# Edits to a minibinder against a Rhodococcus nitroreductase

The target was a nitroreductase from Rhodococcus wratislaviensis, possibly one domain of the full protein. Its site combined an N-terminal helix, several loops, nearby strands and a helix toward the C-terminus. All structures and binding effects described here were predicted by computation, and none was measured.

Target sequence: MVSKYSASPLESVRDHVARYESSDGADGYERRGFQCIILTHIGRRSGLLRKSPLMKVVLEGQYILVASFAGQEHNPLWVDNVLTNSFVQIQDQDEIISTSARLTNGCERESAWRAAVAAYPPYAEYQRRTSREFPLFTCQPRPGEHRGR

Starting binder, 72 residues: MKNMTKEELKKFVKQIAPSGNPIYLHEAVDSYDYEQLKNVEKLLIEILNSGEAGGYKIFYEFFLEEVRERLK

Modelled complex:
Amino acid sequence: MVSKYSASPLESVRDHVARYESSDGADGYERRGFQCIILTHIGRRSGLLRKSPLMKVVLEGQYILVASFAGQEHNPLWVDNVLTNSFVQIQDQDEIISTSARLTNGCERESAWRAAVAAYPPYAEYQRRTSREFPLFTCQPRPGEHRGR
Amino acid sequence: MKNMTKEELKKFVKQIAPSGNPIYLHEAVDSYDYEQLKNVEKLLIEILNSGEAGGYKIFYEFFLEEVRERLK
Repeated sequence: MVSKYSASPLESVRDHVARYESSDGADGYERRGFQCIILTHIGRRSGLLRKSPLMKVVLEGQYILVASFAGQEHNPLWVDNVLTNSFVQIQDQDEIISTSARLTNGCERESAWRAAVAAYPPYAEYQRRTSREFPLFTCQPRPGEHRGR
Repeated sequence: MKNMTKEELKKFVKQIAPSGNPIYLHEAVDSYDYEQLKNVEKLLIEILNSGEAGGYKIFYEFFLEEVRERLK
């Protein structure tokens, strides 16, 4: 059974998702030289699908999910959802892929962090303002979900 | 568009800061004309100085930096 979508209570998030999806990213992908993807994840309590626009970060062909924002003491709610259920979808413009998200550590995290800062330099300032280390996930395509295109 | 009131600015922050995505702030600041930028700068300074920023203090600081970059 396909999980039902539950729209964000935040108007900007709802609007961004709606515009992005209805235009295959033509509206909502690129803003001010920064690029966004849509993360679809499963609510850990509800089982409902949730969608979160995130800054696009790619390292060696894999998407990196960055759990940050200025001044907040807690991770965004999508982090707990992804830790509970690692199966996520990523929409990048007109491409939708099913992946398994995995928390990075050690040298892998260091490389992912450098990619994140290269994609959106203010992440470095955000990290300096808080003692909370931002979770970074790498996303691996699931076997058998992709056909040759 | 008319100048934002302090209460409207606080409401705006509550709508975008929890998203965890800074693009919404960039879009808003880029849409402001010079008079709107001056008005928002004044309000941000007031909110930061008065302690009204609360748990959004770092977000308000980033917001002020973005506004000031456009005023230079």

Each mutant was made from, and compared with, the best design so far, called the template. Edits always refer to binder residues.

## F62->I

F62, in binder helix 4, lay against target Y126. Computed binding went up with isoleucine, and the mutant became the template. I62 reached target A70 and R129 as well as Y126, suggesting that a compact, β-branched side chain fitted this spot better than a flat ring. Binder H26 and E66 also gained polar contacts with target R32.

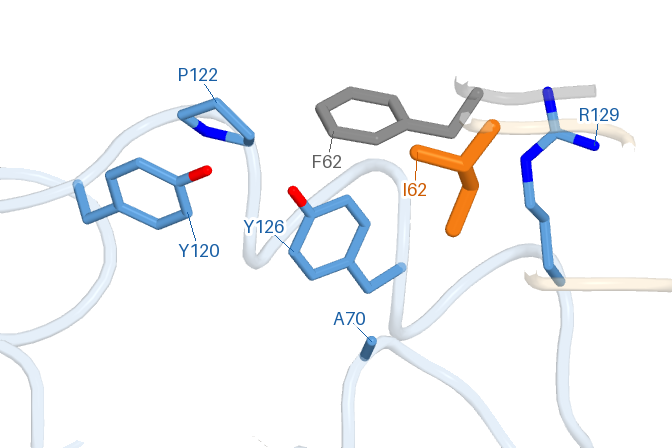
F62->I near target A70, Y126 and R129, with the old side chain gray, the new one orange and target residues blue. Only one of the repeated predictions is pictured each time, with dashes for its possible hydrogen bonds; the text goes by what most predictions agree on, which may be fewer bonds.

## I23->V/Y56->M/I62->L

I23, in helix 2, packed against target R31 and C36, loop residue Y56 grazed target Q72, and I62 met target A70, Y126 and R129. Computed binding went down sharply. V23 retained only R31 and L62 only Y126, while M56 remained peripheral. Thinner packing may have been responsible, though no edit was isolated.

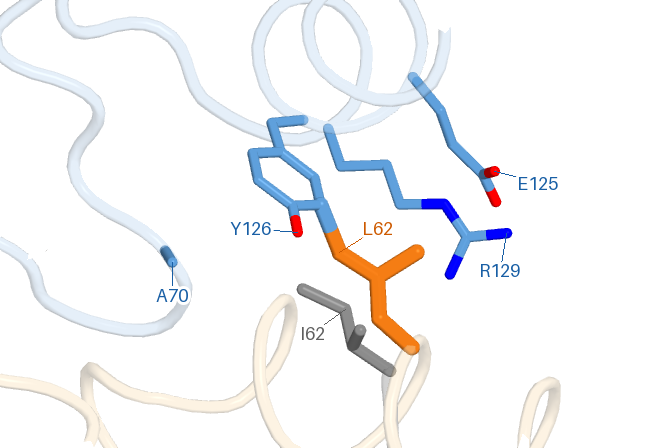
I62->L near target A70, Y126 and R129.

## D30->E

D30, in helix 2, formed a salt bridge with target R31. Lengthening it brought computed binding down. E30 paired with target R32 instead and binder E27 took over R31, while binder H26 and E66 lost their bonds to R32. In this template, the exchange of partners apparently cost more than it returned.

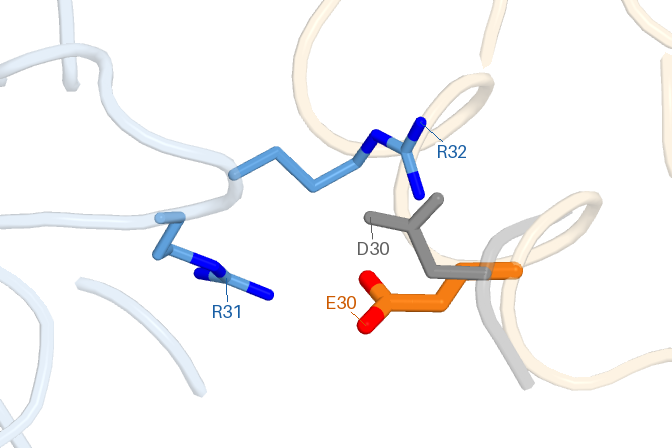
D30->E beside target R31 and R32.

## Y24->R/I58->E/F59->I

Y24 rested on target S12, V13 and H16 and hydrogen-bonded to H16. In helix 4, I58 contacted target G71, R129 and T130, and F59 contacted target A70. Computed binding went far down, and the binder could not be placed reliably. Removing aromatic rings while adding charges at packed positions plausibly disrupted the interface.

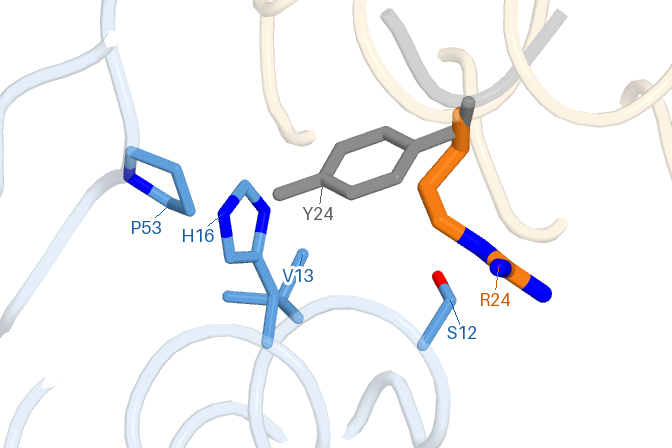
Y24->R near target S12, V13 and H16.

## I23->L

I23 sat against target R31 and C36. With its isomer in place, computed binding went down steeply. L23 traded C36 for target F34 and M55, and binder D30 and E66 lost their salt bridges, although binder E27 gained one. The different branching may have unsettled the neighbouring contacts in this background.

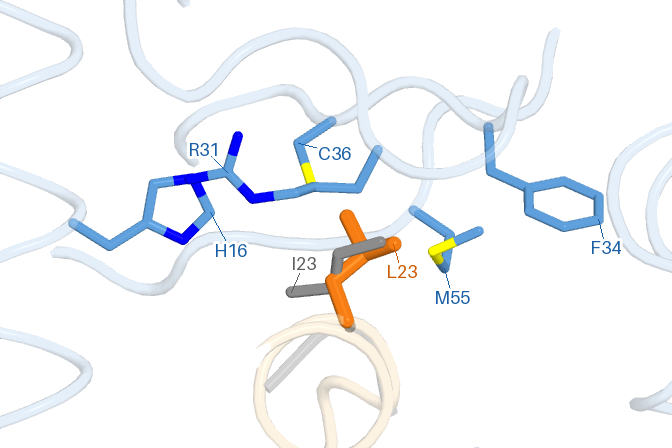
I23->L among target R31, F34, C36 and M55.

## Q15->D/D30->E/I58->T

Q15, in helix 1, only brushed target P9, L10 and E11. D30 paired with target R31, and I58 lay on target G71, R129 and T130. Computed binding went up, and all three edits entered the template.

D15 hydrogen-bonded to the backbone of target E11 and S12 and to the S12 side chain. E30 packed against target R32 and T58 against G71, while binder I23 added target F34 and M55. A short carboxylate is well suited to accepting bonds from backbone amides, making D15 a plausible contributor, but it was not tested separately.

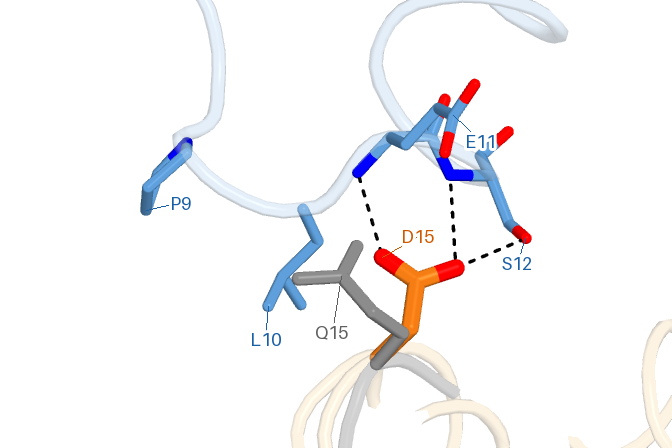
Q15->D beside target P9, L10, E11 and S12.

## I16->R/P18->Q/I23->L

In helix 1, I16 scarcely reached target S12 and P18 rested on target L10. I23 contacted target R31, F34, C36 and M55. This mutant sent computed binding far down. R16 packed against S12 and Q18 kept L10, but L23 lost C36 and binder N21 lost its hydrogen bond to the target P53 backbone. The cost could not be assigned to one edit.

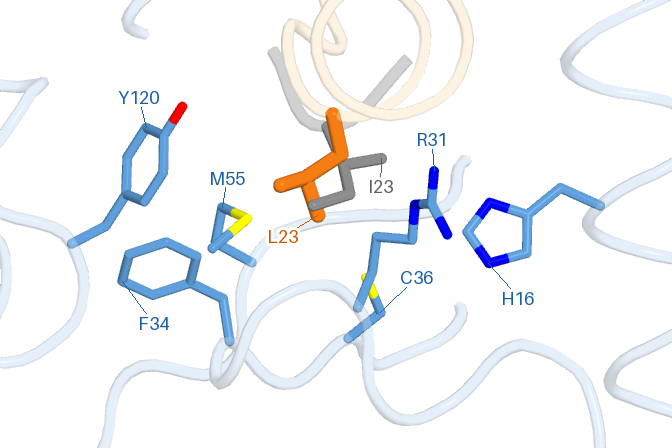
I23->L with target R31, F34, C36, M55 and Y120.

## L25->I/F63->A/K72->A

L25 in helix 2, F63 in helix 4 and the C-terminal K72 had no lasting contact with the target. Computed binding went down by a wide margin. The replacements made no steady contact either, yet binder P22 moved from target M55 and Y120 to A70. The effect was probably indirect, perhaps through altered packing between the binder's own helices.

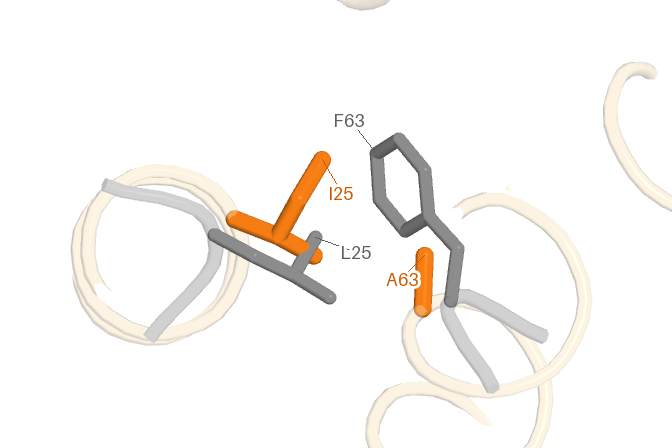
L25->I and F63->A, with no target residue near enough to be drawn.

## I23->L

In the current template, I23 lay among target R31, F34, C36 and M55. Leucine alone again took computed binding down sharply. L23 held only F34 and M55, and binder H26 lost its contacts with the target R32 backbone and F34 while gaining a bond to target Y120. Helix 2 seemed sensitive to small changes of shape here.

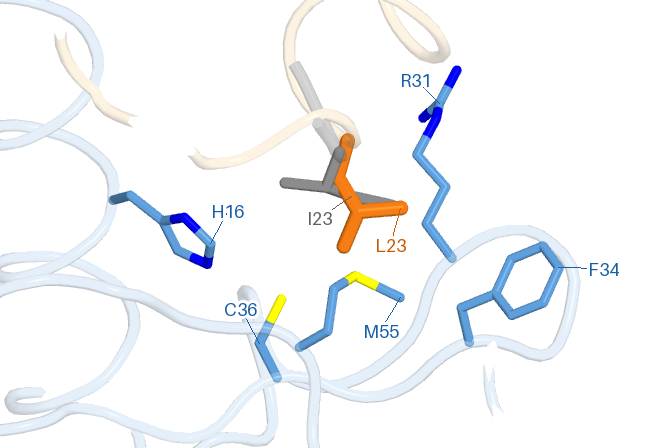
I23->L near target R31, F34, C36 and M55.

## A17->Q/H26->I/E30->D

The backbone of A17 hydrogen-bonded to target Q72. H26 bonded to the target R32 backbone and packed against R32 and F34, and E30 also lay on R32. Computed binding went down heavily, and the binder shifted on the target. Q17 met target F69, I26 kept only its R32 packing, and D30 hardly reached R32. Binder D15 also lost its bonds to the target backbone, so the loss of polar anchors was a likely cause.

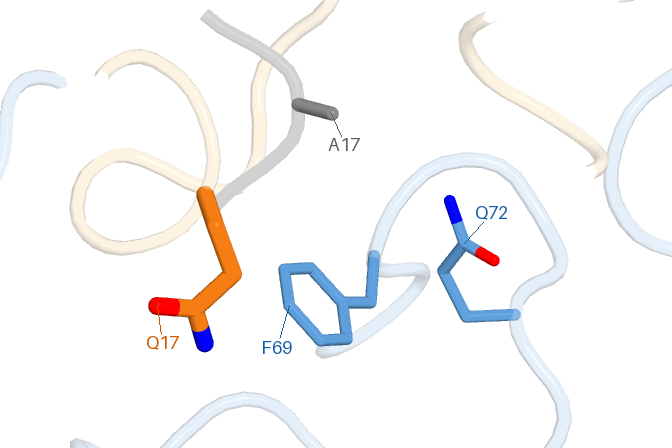
A17->Q beside target F69 and Q72.

## F59->L

F59 packed against target A70 and Q72. This single edit drove computed binding far down and left no dependable binding mode. Leucine is also hydrophobic, so the size or flat face of the ring probably mattered, either against the target loop or in supporting helix 4.

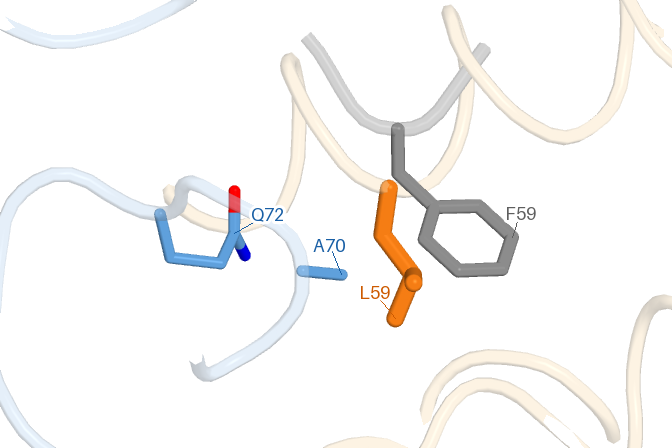
F59->L beside target A70 and Q72.

## A17->V/E27->P/E61->D

A17 made a backbone hydrogen bond with target Q72. E27 paired with target R31 and lay against R32, and E61 paired with target R129. Computed binding went down steeply, with no trustworthy placement of the binder. Proline removes the charge and tends to break helices, making P27 a reasonable but unproven suspect.

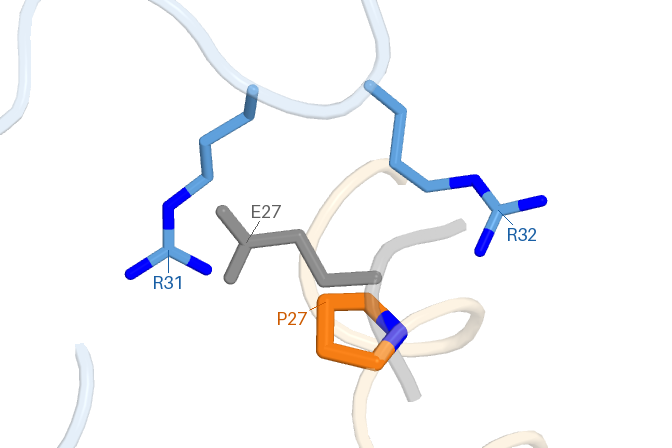
E27->P beside target R31 and R32.

## I16->R

I16 made only glancing contact with target S12. With arginine there, computed binding went far down. R16 packed against S12, but binder N21, P22 and I23 lost contact with target L54, M55 and F34, respectively. Isoleucine may have helped position the start of helix 2 in a way that a long, charged side chain could not.

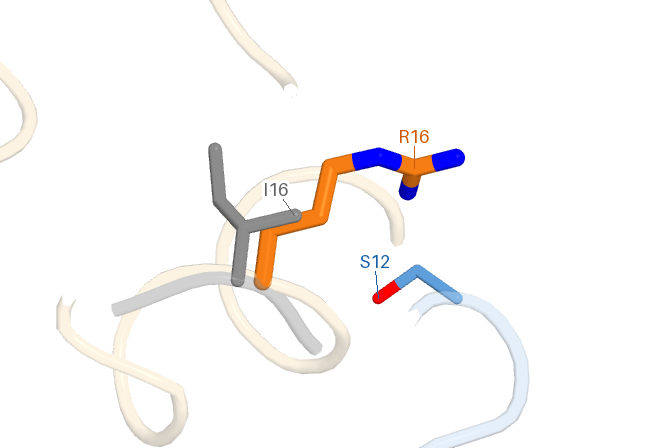
I16->R beside target S12.

## Y24->N/E27->L/E65->K

Y24 packed against target S12 and H16 and hydrogen-bonded to H16. E27 paired with target R31, while E65 paired with target R129 and sat near the like-charged target E125. Down went computed binding, by a large margin, and the binder's position became uncertain. Losing the ring and the acidic partners of the arginines probably outweighed any relief of repulsion near E125.

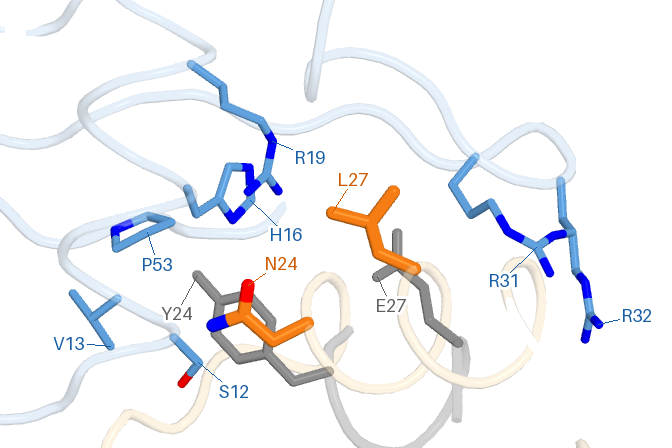
Y24->N and E27->L near target S12, H16, R31 and R32.

## Y24->F/F59->L/E65->K

Y24 was hydrogen-bonded to target H16, F59 rested on target A70 and Q72, and E65 formed a salt bridge with target R129. Computed binding went down drastically, and no reliable complex emerged. F59->L had done this alone, so the mutant said little about the tyrosine hydroxyl or the charge reversal.

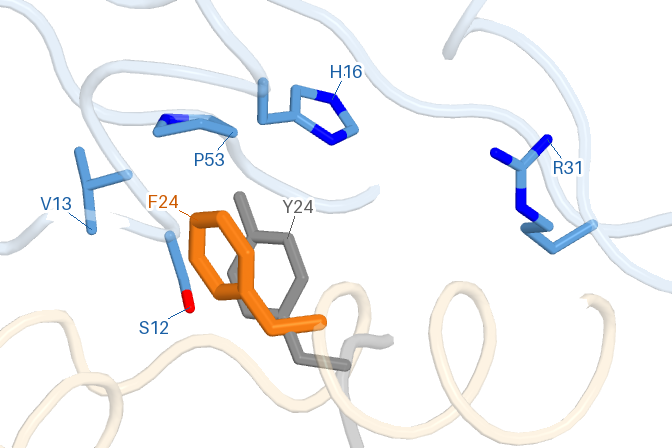
Y24->F near target S12, V13 and H16.

## I16->V/E30->L/F59->E

I16 grazed target S12, E30 lay against target R32, and F59 covered target A70 and Q72. The combination pushed computed binding far down and gave no settled pose. A carboxylate in place of the F59 ring could have sufficed, although the other edits may have contributed.

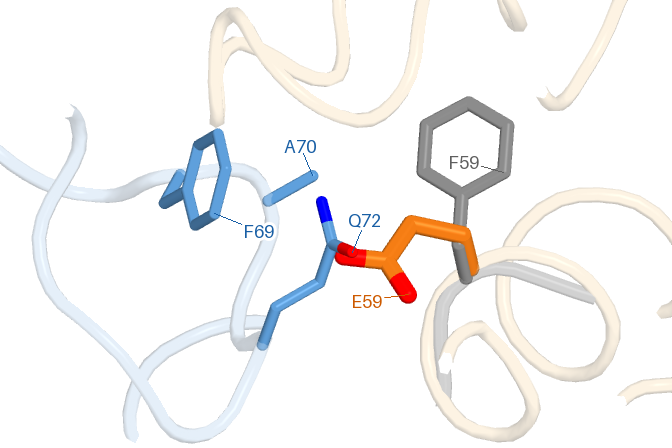
F59->E near target F69, A70 and Q72, with the mutant laid onto the template's pose.

## V13->I/P18->Q/I23->L

Binder V13, in helix 1, had no steady contact with the target. P18 lay on target L10, and I23 on target R31, F34, C36 and M55. Computed binding went up, and this mutant became the template.

I13 stayed off the target, Q18 kept L10, and L23 retained all its predecessor's partners except C36. Binder H26 gained a hydrogen bond to target Y120, binder E30 a salt bridge with target R32, and binder Y56 a contact with target F69. The contacts did not explain the gain, since several had also appeared with I23->L alone. The earlier mutant sharing Q18 and L23 had carried R16 and V13, so the effect of leucine evidently depended on helix 1, perhaps through packing within the binder.

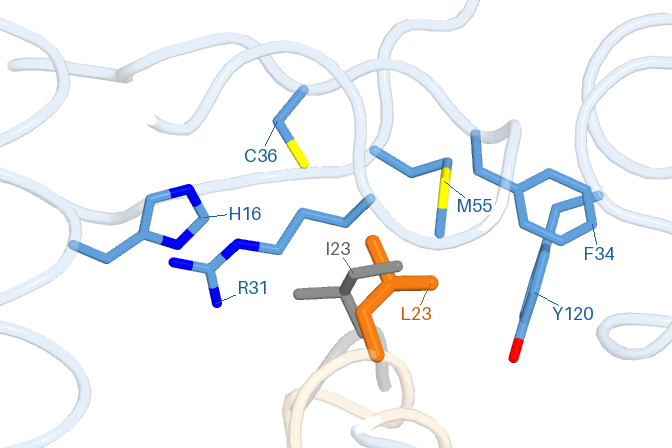
I23->L among target R31, F34, M55 and Y120.

## I16->R/D33->T/E66->A

I16 lightly touched target S12, whereas loop residue D33 and helix 4 residue E66 had no persistent target contacts. Computed binding went down sharply. R16 again packed against S12, and T33 and A66 stayed clear of the target. Binder H26 lost target Y120, and binder Y56 lost its backbone bond to target Q72. R16 was the likeliest cause, given its earlier effect alone.

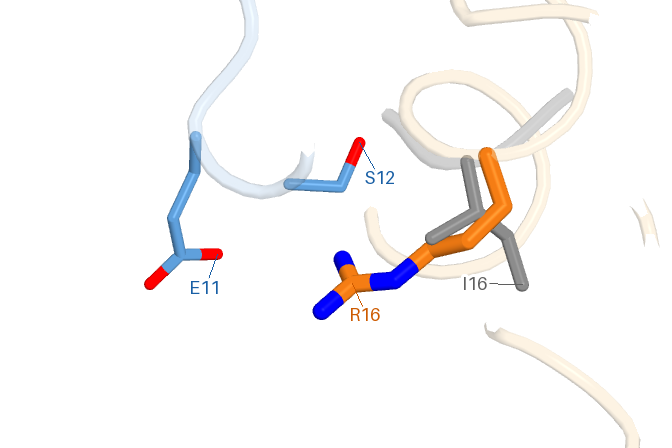
I16->R beside target E11 and S12.

## D33->T/E46->S/F59->L

D33 and E46, the latter in helix 3, made no regular contact with the target, while F59 packed against target A70. Computed binding went a long way down, and the model could not place the binder with confidence. This matched every other mutant lacking F59, again pointing to the ring.

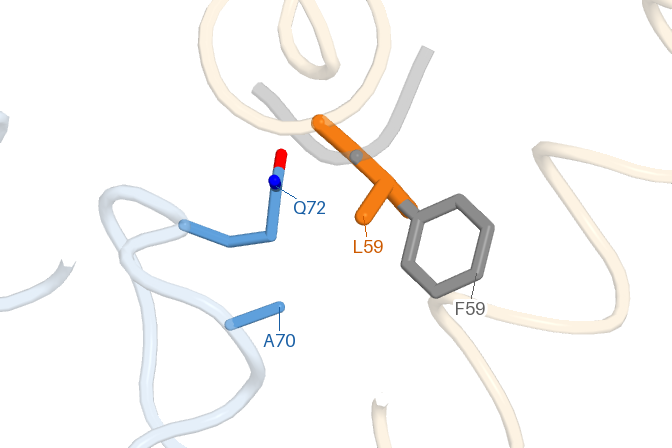
F59->L near target A70 and Q72.

## The final design and the target's preferences

The best design carried V13->I/Q15->D/P18->Q/I23->L/D30->E/I58->T/F62->I. Its computed binding was far above that of the starting binder, and its interface was predicted with confidence.

Final sequence: MKNMTKEELKKFIKDIAQSGNPLYLHEAVESYDYEQLKNVEKLLIEILNSGEAGGYKTFYEIFLEEVRERLK

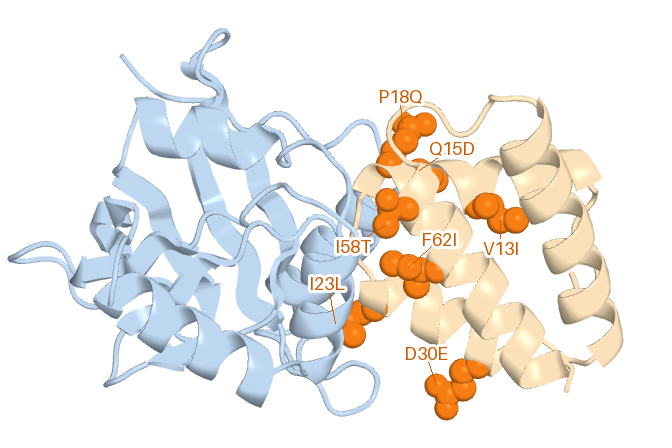
The final complex, with the target pale blue, the binder pale orange and side chains that differ from the start as orange spheres.

In helix 4, the predictions favored an aromatic F59 against target A70 and a branched, hydrophobic I62 against target Y126 and R129. In helix 2, they favored hydrophobic packing by binder position 23 on target R31, F34 and M55, with isoleucine preferred except when leucine came with binder I13 and Q18.

Polar contacts surrounded this packing. Binder D15 offered a short acceptor to target E11 and S12, and binder Y24 and H26 offered hydrogen-bonding rings to target H16 and Y120. Acidic binder residues E27, E30 and E65 paired with target R31, R32 and R129, respectively. Most of these preferences rested on combined edits and were therefore less certain.

The predictions argued against replacing binder F59, putting arginine at binder position 16, or stripping the rings and acids from helix 2. They also called for care with conservative swaps and with residues away from the interface, where edits could still bring computed binding far down.